# A nanobody against a stress-response A/B barrel protein

The starting design is a nanobody that sits against a mostly helical face of a stress-response A/B barrel domain-containing protein from Actinomycetota.

Target sequence: MRRPVPGRAGPGRTLAGHSNEGKTMFRHVVLFTWAQEATEEQKAKIAEELRRLPGVISEIRAYTVGADAGVNPGNHQFAVVADFDDVDDYLVYRDHPAHQAVIAEHIKPVLASRAAAQFEV

Starting nanobody: EVQLVESGGGLVQPGGSLTLSCAASGSTSGIDIMAWYRQAPGKKRELVAGIIGKGTFFYMDSVKGRFTISRDNAKNSVYLQMNSLRAEDTAVYYCAAYEKTPRRMDEYWGQGTLVTVSS

Structure prediction before any mutation:
């Protein structure tokens, strides 16, 4: 980690971050809480299936999934963070057959609650 | 390895019907998802319809009520019944299949079949 940026300490963007290439990333964040009856095996399967998606959905630029660390009460139990070049690429992911399959076959059967936010980064 | 062969494209008048077929062959036991995409000249390829497992279906909004996807699991084939065809349905139609392996999901595509809707 080391990129020069005016005023930046430690790891940073290069001074070549002067490049105003104009594009930000579109970040999709979704949080899940599983039904009380969901097994550890079912939860592990969901993570496994989600991790396959970057290999088949080329629009995904970055993709991170994980169980909540358990530090604070009231957190959701699982997070997905996905980055795309723009909202149109997110829509391809949203509607992609592989993503829909994970939802229908693995997530929906054990889903208790869902929250989401999307923003530029 | 999976091979996909589409058939059934052709020239049809507005309001007409066509049935597209896609047969999967090779090592097909891991194929869970089959779908139809289409690409018109100068446009991005877009999802038309898909079928997951035994009976989860999805369609793009513009084809709902006109197109029906179905699957013959014994033949590893998927079909697209296209009714009430419109000029905007003109495109090359591609079959896609998605195979789950232990570590990833592999994607397979057919060569495409042309559908032209024109008077």
């Amino acid at each position: 980690m080391r990129r020069p940026v005016p005023g930046r300490a430690g790891p940073g963007r290069t001074l070549a971050g002067h490049s105003n290439e104009g594009k930000t990333m579109f970040r999709h964040v979704v949080l899940f809480t599983w039904a009380q009856e969901a097994t550890e095996e079912q939860k592990a399967k969901i993570a496994e299936e989600l991790r396959r998606l970057p290999g088949v959905i080329s629009e995904i630029r970055a993709y991170t999934v994980g169980a909540d660390a358990g530090v604070n009460p009231g957190n959701h139990q699982f997070a997905v963070v996905a980055d795309f070049d723009d909202v149109d690429d997110y829509l391809v992911y949203r509607d992609h057959p592989a993503h829909q399959a994970v939802i229908a076959e693995h997530i929906k059967p054990v889903l208790a609650s869902r929250a989401a936010a999307q923003f530029e980064v | 390895e999976v091979q996909l062969v589409e058939s059934g494209g052709g020239l049809v008048q507005p309001g007409g019907s066509l049935t597209l077929s896609c047969a999967a062959s090779g090592s097909t036991s891991g194929i869970d998802i089959m779908a139809w995409y289409r690409q018109a000249p100068g446009k991005k390829r877009e999802l038309v319809a898909g079928i997951i497992g035994k009976g989860t279906f999805f369609y793009m909004d513009s084809v709902k009520g006109r197109f029906t996807i179905s699957r013959d699991n014994a033949k590893n084939s998927v079909y697209l019944q296209m009714n009430s065809l419109r000029a905007e349905d003109t495109a090359v139609y591609y079959c896609a299949a998605y195979e789950k392996t232990p570590r990833r999901m592999d994607e397979y595509w057919g060569q495409g079949t042309l559908v032209t809707v024109s008077s």

All structures and binding effects described here are computed predictions, not experimental findings. Numbering runs sequentially along each chain, without an antibody scheme.

The binder's Ile33, Tyr37, Leu47, Phe58 and Tyr98 gather around target Pro97. CDR3 reaches across to target Glu49, Arg52 and Val56, while Ile52 of CDR2 lies against the target helix bearing Glu105. Each mutant is compared with the working design, the best one so far.

## 1. T101Y and P102H

Thr101 and Pro102 in CDR3 both make backbone hydrogen bonds to target Arg52. Swapping them together is computed to be unfavorable. The mutant cannot be placed reliably, so contacts offer no explanation.

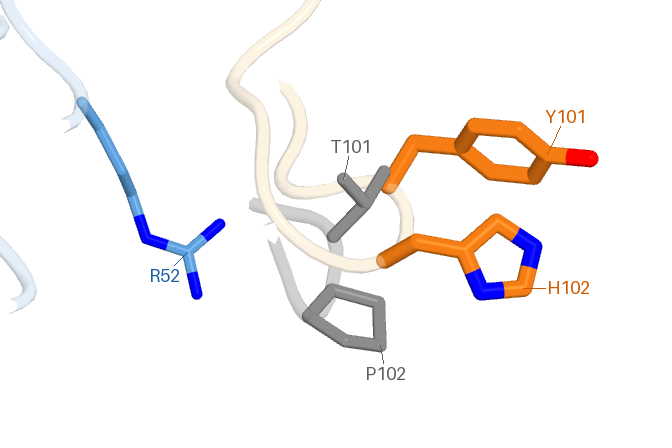
T101Y and P102H beside target Arg52, with old side chains gray, new ones orange and target residues blue. In every panel, a dashed line is a polar contact in that particular model; a bond that most other predictions lack is treated as absent in the text.

## 2. K100R

CDR3's Lys100 forms a salt bridge with target Glu49, rests against Arg52 and lies near the like-charged Lys45. Arginine is expected to leave affinity about the same. The pose shifts: Arg100 pairs with target Glu105, and binder Lys44 with target Asp88. These gains may offset the lost Glu49 bridge and some lost packing. Lys100 stays.

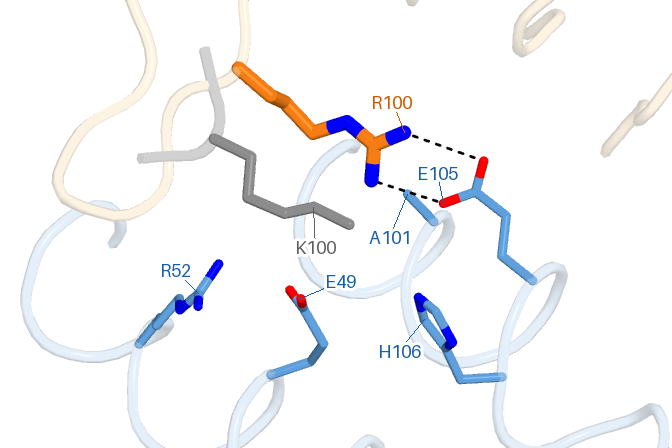
K100R with target Glu49, Arg52 and Glu105.

## 3. I52H and R103Q

Binder Ile52 contacts target Gln100, Ala101 and Glu105, while CDR3's Arg103 only grazes target Arg52. This pair is expected to reduce affinity. No dependable pose emerges, and neither swap can be singled out.

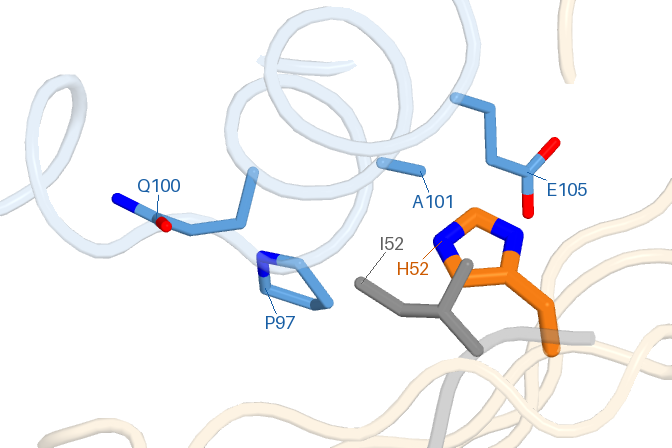
I52H with target Pro97, Gln100, Ala101 and Glu105.

## 4. D32N, G53D and R104I

Asp32 in CDR1 sits near the like-charged target Glu105, which CDR2's Gly53 brushes. Arg104 in CDR3 skims target Arg52 and Gly55. The combination is computed to be unfavorable, with an uncertain pose. Asp53 may reintroduce the repulsion that Asn32 would relieve.

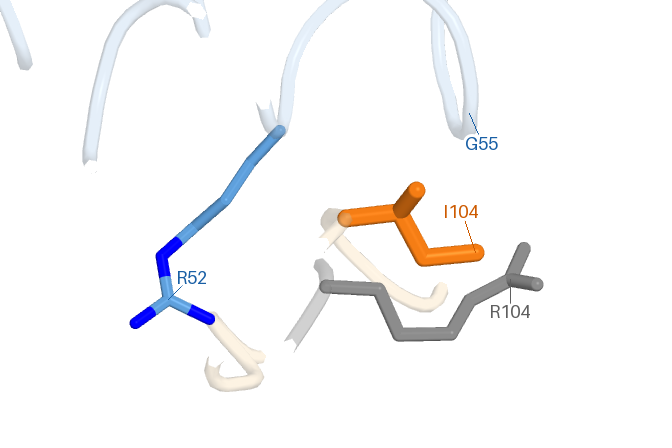
R104I with target Arg52 and Gly55, the mutant overlaid on the earlier pose.

## 5. A35V

Ala35 of CDR1 only just reaches target Pro97. Valine is computed to be roughly neutral. It packs against the proline, but the pose shifts and binder Ile52, Phe58 and Tyr98 each lose packing, perhaps cancelling the gain. Alanine is retained.

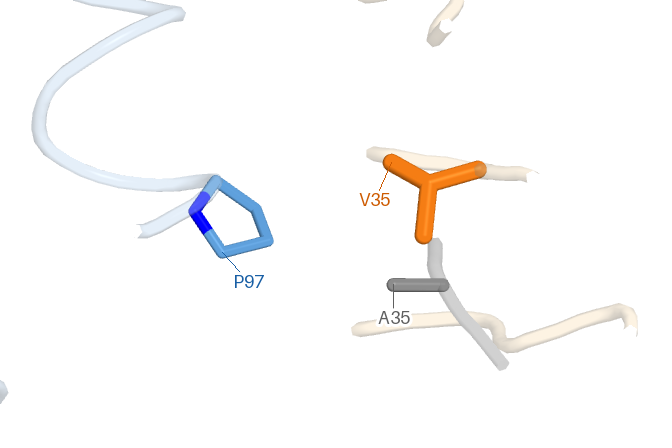
A35V beside target Pro97.

## 6. D32N, F58Y and M105L

Binder Asp32 lies near target Glu105, CDR2's Phe58 against target Pro97, and CDR3's Met105 against target Val56 and Ala98. Affinity is expected to fall sharply with these swaps. Each looks conservative, and without a trustworthy pose the cause remains open.

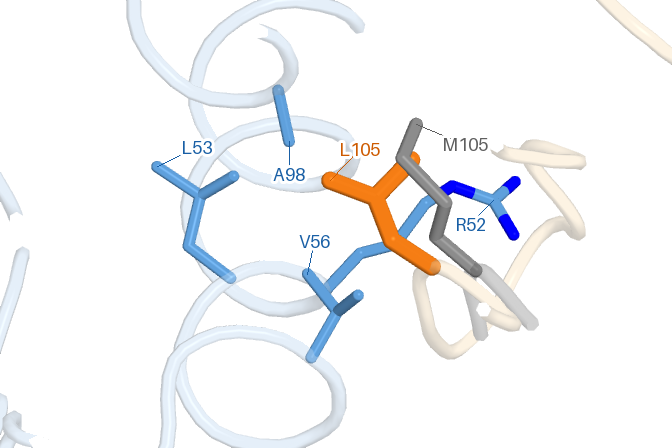
M105L with target Arg52, Val56 and Ala98, the mutant overlaid on the earlier pose.

## 7. F58K

Here binder Phe58, which leans on target Pro97, changes alone. Little change in affinity is expected, and the swap is not kept. Lysine finds no lasting contact, suggesting that the ring contributes little in this pose.

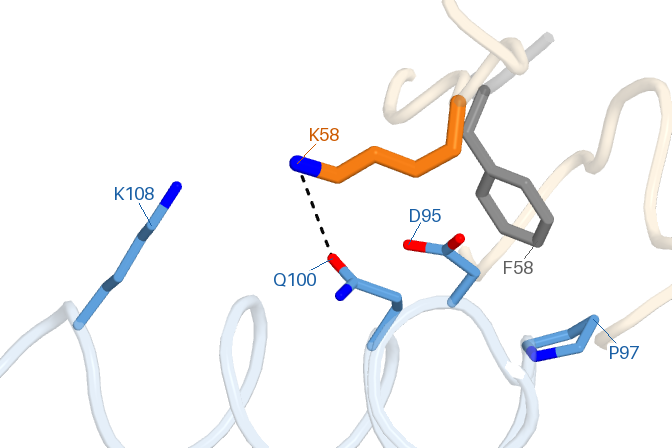
F58K with target Asp95, Pro97, Gln100 and Lys108.

## 8. F58I

The same ring on target Pro97 gives way to a branched aliphatic side chain. The swap is computed to be favorable and enters the working design. Ile58 meets both target Pro97 and Gln100, so its shape probably fits this surface better in the current pose.

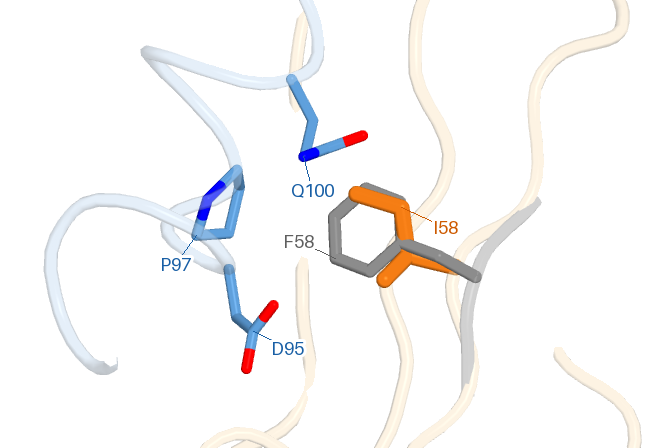
F58I with target Asp95, Pro97 and Gln100.

## 9. T101R, R104G and M105Y

In the working design, Thr101 and Arg104 make backbone hydrogen bonds to target Arg52, and Met105 covers target Val56 and Ala98. Together the swaps are expected to reduce affinity. Arg101 keeps its bond and Tyr105 adds packing on target Arg52, but Gly104 loses its bond and binder Ile33 leaves target Ala101. A new positive charge near Arg52 could also be costly.

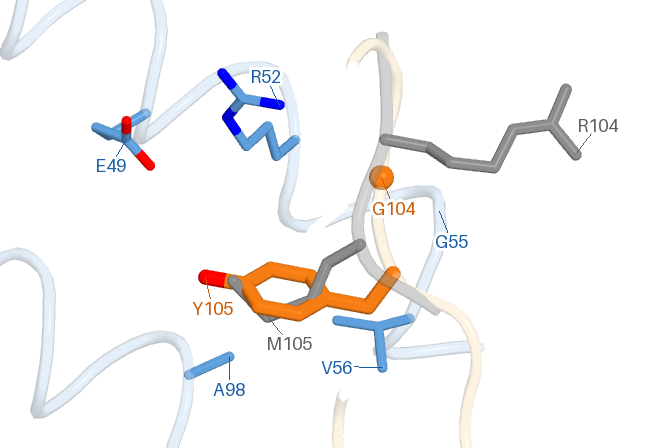
M105Y and R104G with target Arg52, Gly55, Val56 and Ala98.

## 10. T101L, M105W and D106E

Binder Thr101 has its backbone bond to target Arg52, Met105 touches target Val56 and Ala98, and neighboring Asp106 has no regular partner. The computed effect is about neutral, so none of the swaps is kept. Trp105 adds contact with target Arg52, while binder Arg104 loses its bond there and Glu106 stays unengaged. Leu101 preserves the backbone bond, which evidently does not require threonine.

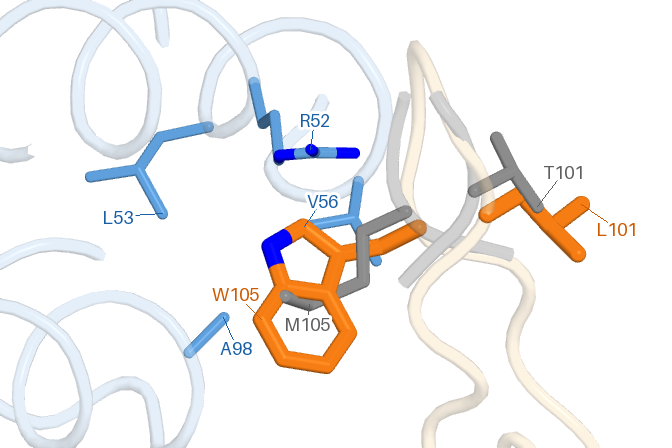
M105W and T101L with target Arg52, Val56 and Ala98.

## 11. M105W

Binder Met105, over target Val56 and Ala98, is now the only residue swapped. Expected affinity hardly moves, and methionine stays. Tryptophan covers the same residues, while binder Ile33 loses target Ala101 and Arg104 loses its backbone bond. Extra bulk seems to bring no net benefit.

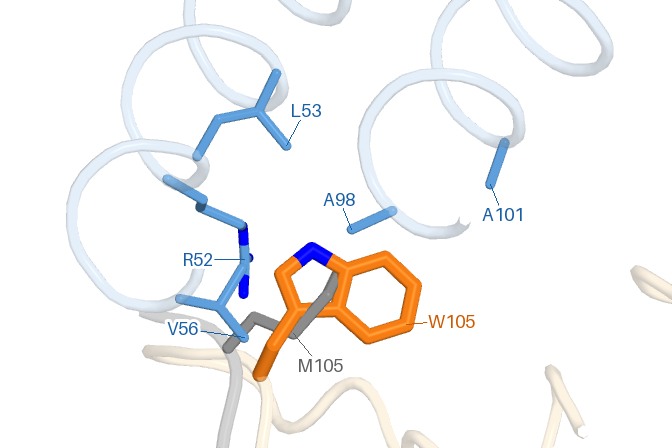
M105W with target Arg52, Val56, Ala98 and Ala101.

## 12. I52T and R104G

Binder Ile52 lies against target Gln100, Ala101 and Glu105, and Arg104 has a backbone bond to target Arg52. This mutant is expected to enhance affinity greatly and becomes the working design.

The pose shifts. Binder Thr52 and Thr56 both hydrogen-bond to target Glu105, binder Lys54 packs against it, and Asp32 of CDR1 no longer sits close to its charge. CDR3 gives up backbone bonds at 102 and 104, along with Met105's contact with target Ala98. A small hydroxyl-bearing side chain plausibly suits the carboxylate better than isoleucine, although glycine may also help the loop adjust; the effects are not separated.

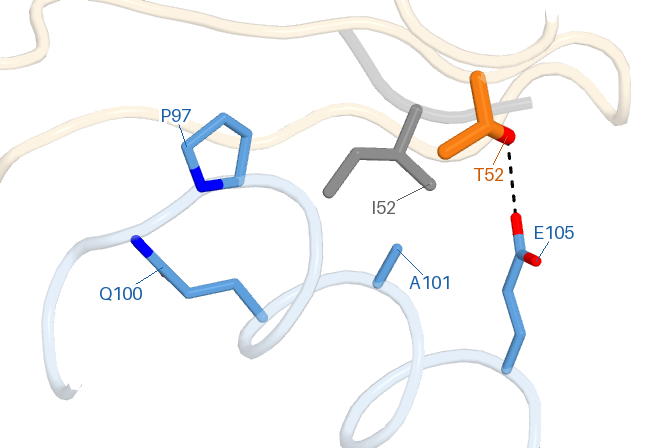
I52T with target Gln100, Ala101 and Glu105.

## 13. M105Y

Binder Met105 now rests only on target Val56. Tyrosine is computed to make little difference and is not adopted. It reaches target Arg52 and Ala98 as well, so broader contact alone appears insufficient.

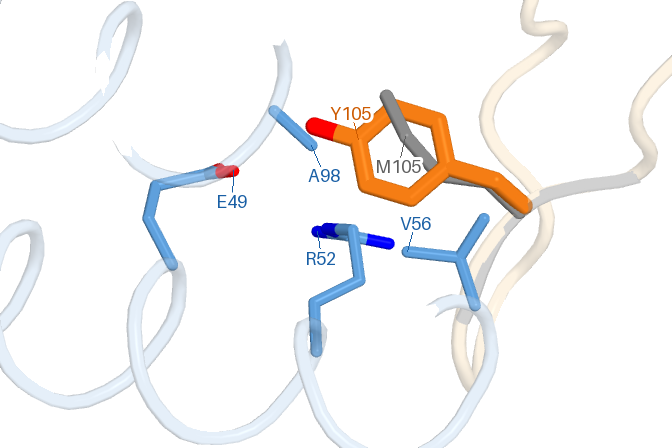
M105Y with target Arg52, Val56 and Ala98.

## 14. K54S, R103T and M105W

Binder Lys54 lies along target Glu105, Arg103 brushes target Arg51, Arg52 and Gly55, and Met105 meets target Val56. These swaps are computed to be unfavorable. Yet Ser54 hydrogen-bonds to target Glu105 and Trp105 spans target Arg52, Val56 and Ala98, so the contacts do not readily explain the loss.

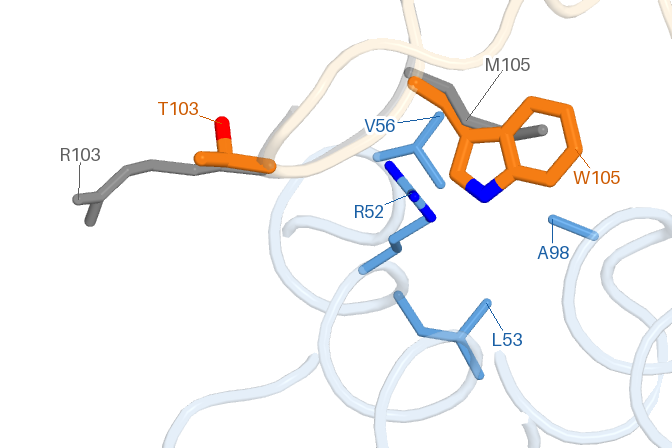
M105W and R103T with target Arg52, Val56 and Ala98.

## 15. F57K, I58F and M105Y

CDR2's Phe57 has no persistent contact, Ile58 now touches target Pro97, Gln100 and Ala101, and binder Met105 sits on target Val56. Enhanced affinity is expected, and all three swaps carry forward.

The restored Phe58 keeps those contacts and extends to target Ala104, which Lys57 grazes. Tyr105 covers target Arg52, Val56 and Ala98. Binder Ala35, Thr56 and Met60 gain packing on target Pro97, Ala104 and Gln100, respectively. Since M105Y alone was neutral, the gain probably involves the CDR2 swaps; the shifted pose may accommodate phenylalanine better than the original did.

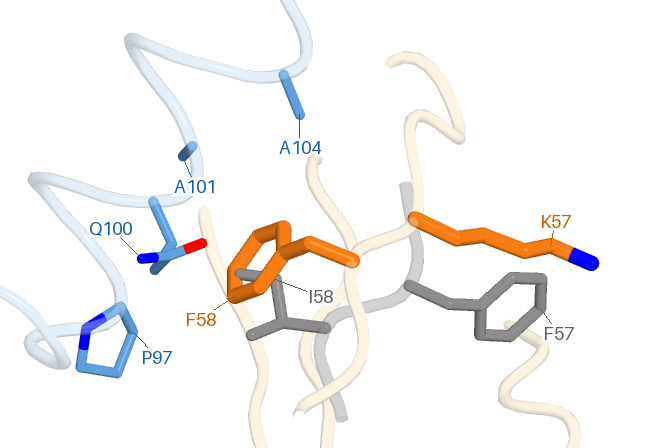
I58F and F57K with target Pro97, Gln100, Ala101 and Ala104.

## 16. Y105W

Binder Tyr105 spans target Arg52, Val56 and Ala98. Enlarging it to tryptophan is expected to reduce affinity. The indole adds target Leu53 and polar contacts appear elsewhere, but binder Phe58 loses target Ala104. In this background, the larger ring may disturb the seating of CDR2.

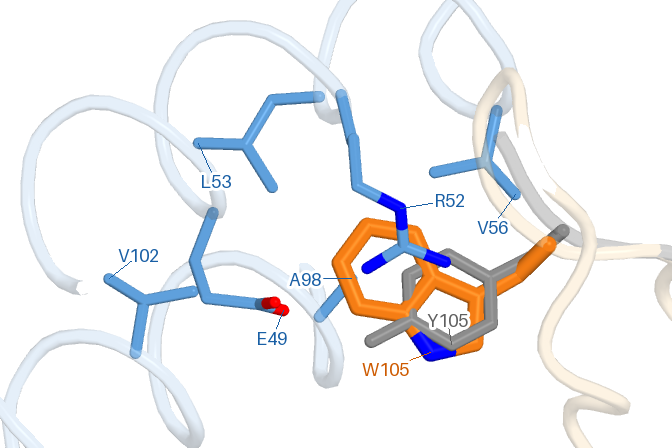
Y105W with target Arg52, Leu53, Val56 and Ala98.

## 17. K54L and Y105P

Binder Lys54 contacts target Glu105, while Tyr105 lies over target Arg52, Val56 and Ala98. The pair is computed to be strongly unfavorable. The nanobody adopts a different pose, with Leu54 against target Lys45, Glu48, Glu49 and Arg52, and Pro105 against target Gly55. Losing the charge near Glu105, constraining CDR3 with proline, or both could be responsible.

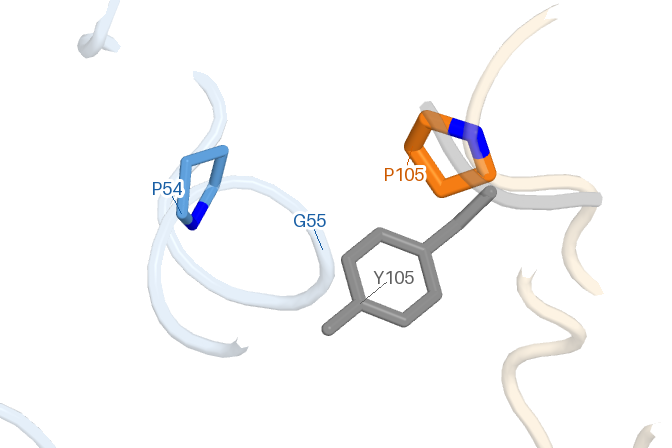
Y105P with target Pro54 and Gly55, the old binder overlaid on the new pose.

## The final design and what the target wants

Mutant 15 is the best of the series. It differs from the start by I52T, F57K, R104G and M105Y, and is computed to be far more favorable, with a confidently modelled interface.

Final nanobody: EVQLVESGGGLVQPGGSLTLSCAASGSTSGIDIMAWYRQAPGKKRELVAGITGKGTKFYMDSVKGRFTISRDNAKNSVYLQMNSLRAEDTAVYYCAAYEKTPRGYDEYWGQGTLVTVSS

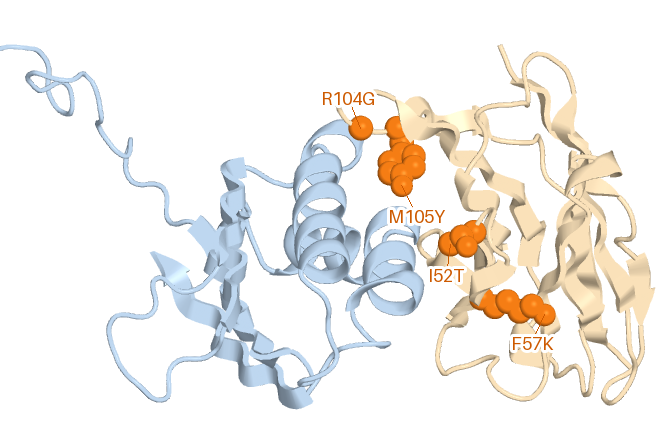
The final complex, with the target pale blue, the binder pale orange and side chains that differ from the start as orange spheres.

The predictions favor a hydrophobic cradle for target Pro97, built from binder Ile33, Ala35, Tyr37, Leu47, Tyr98 and a nonpolar residue at 58, whose preferred shape appears to depend on context. Around target Glu105, they favor the hydroxyls of binder Thr52 and Thr56, with Lys54 alongside.

In CDR3, the favored arrangement pairs Lys100 with target Glu49, keeps the backbone bond between position 101 and target Arg52, and covers target Val56 with residue 105, where tyrosine and methionine perform similarly. The predictions argue against replacing that tyrosine with tryptophan. Histidine at binder 52 or 102, aspartate at 53, leucine at 54, and leucine or proline at 105 also warrant caution, though each was tried only alongside other swaps.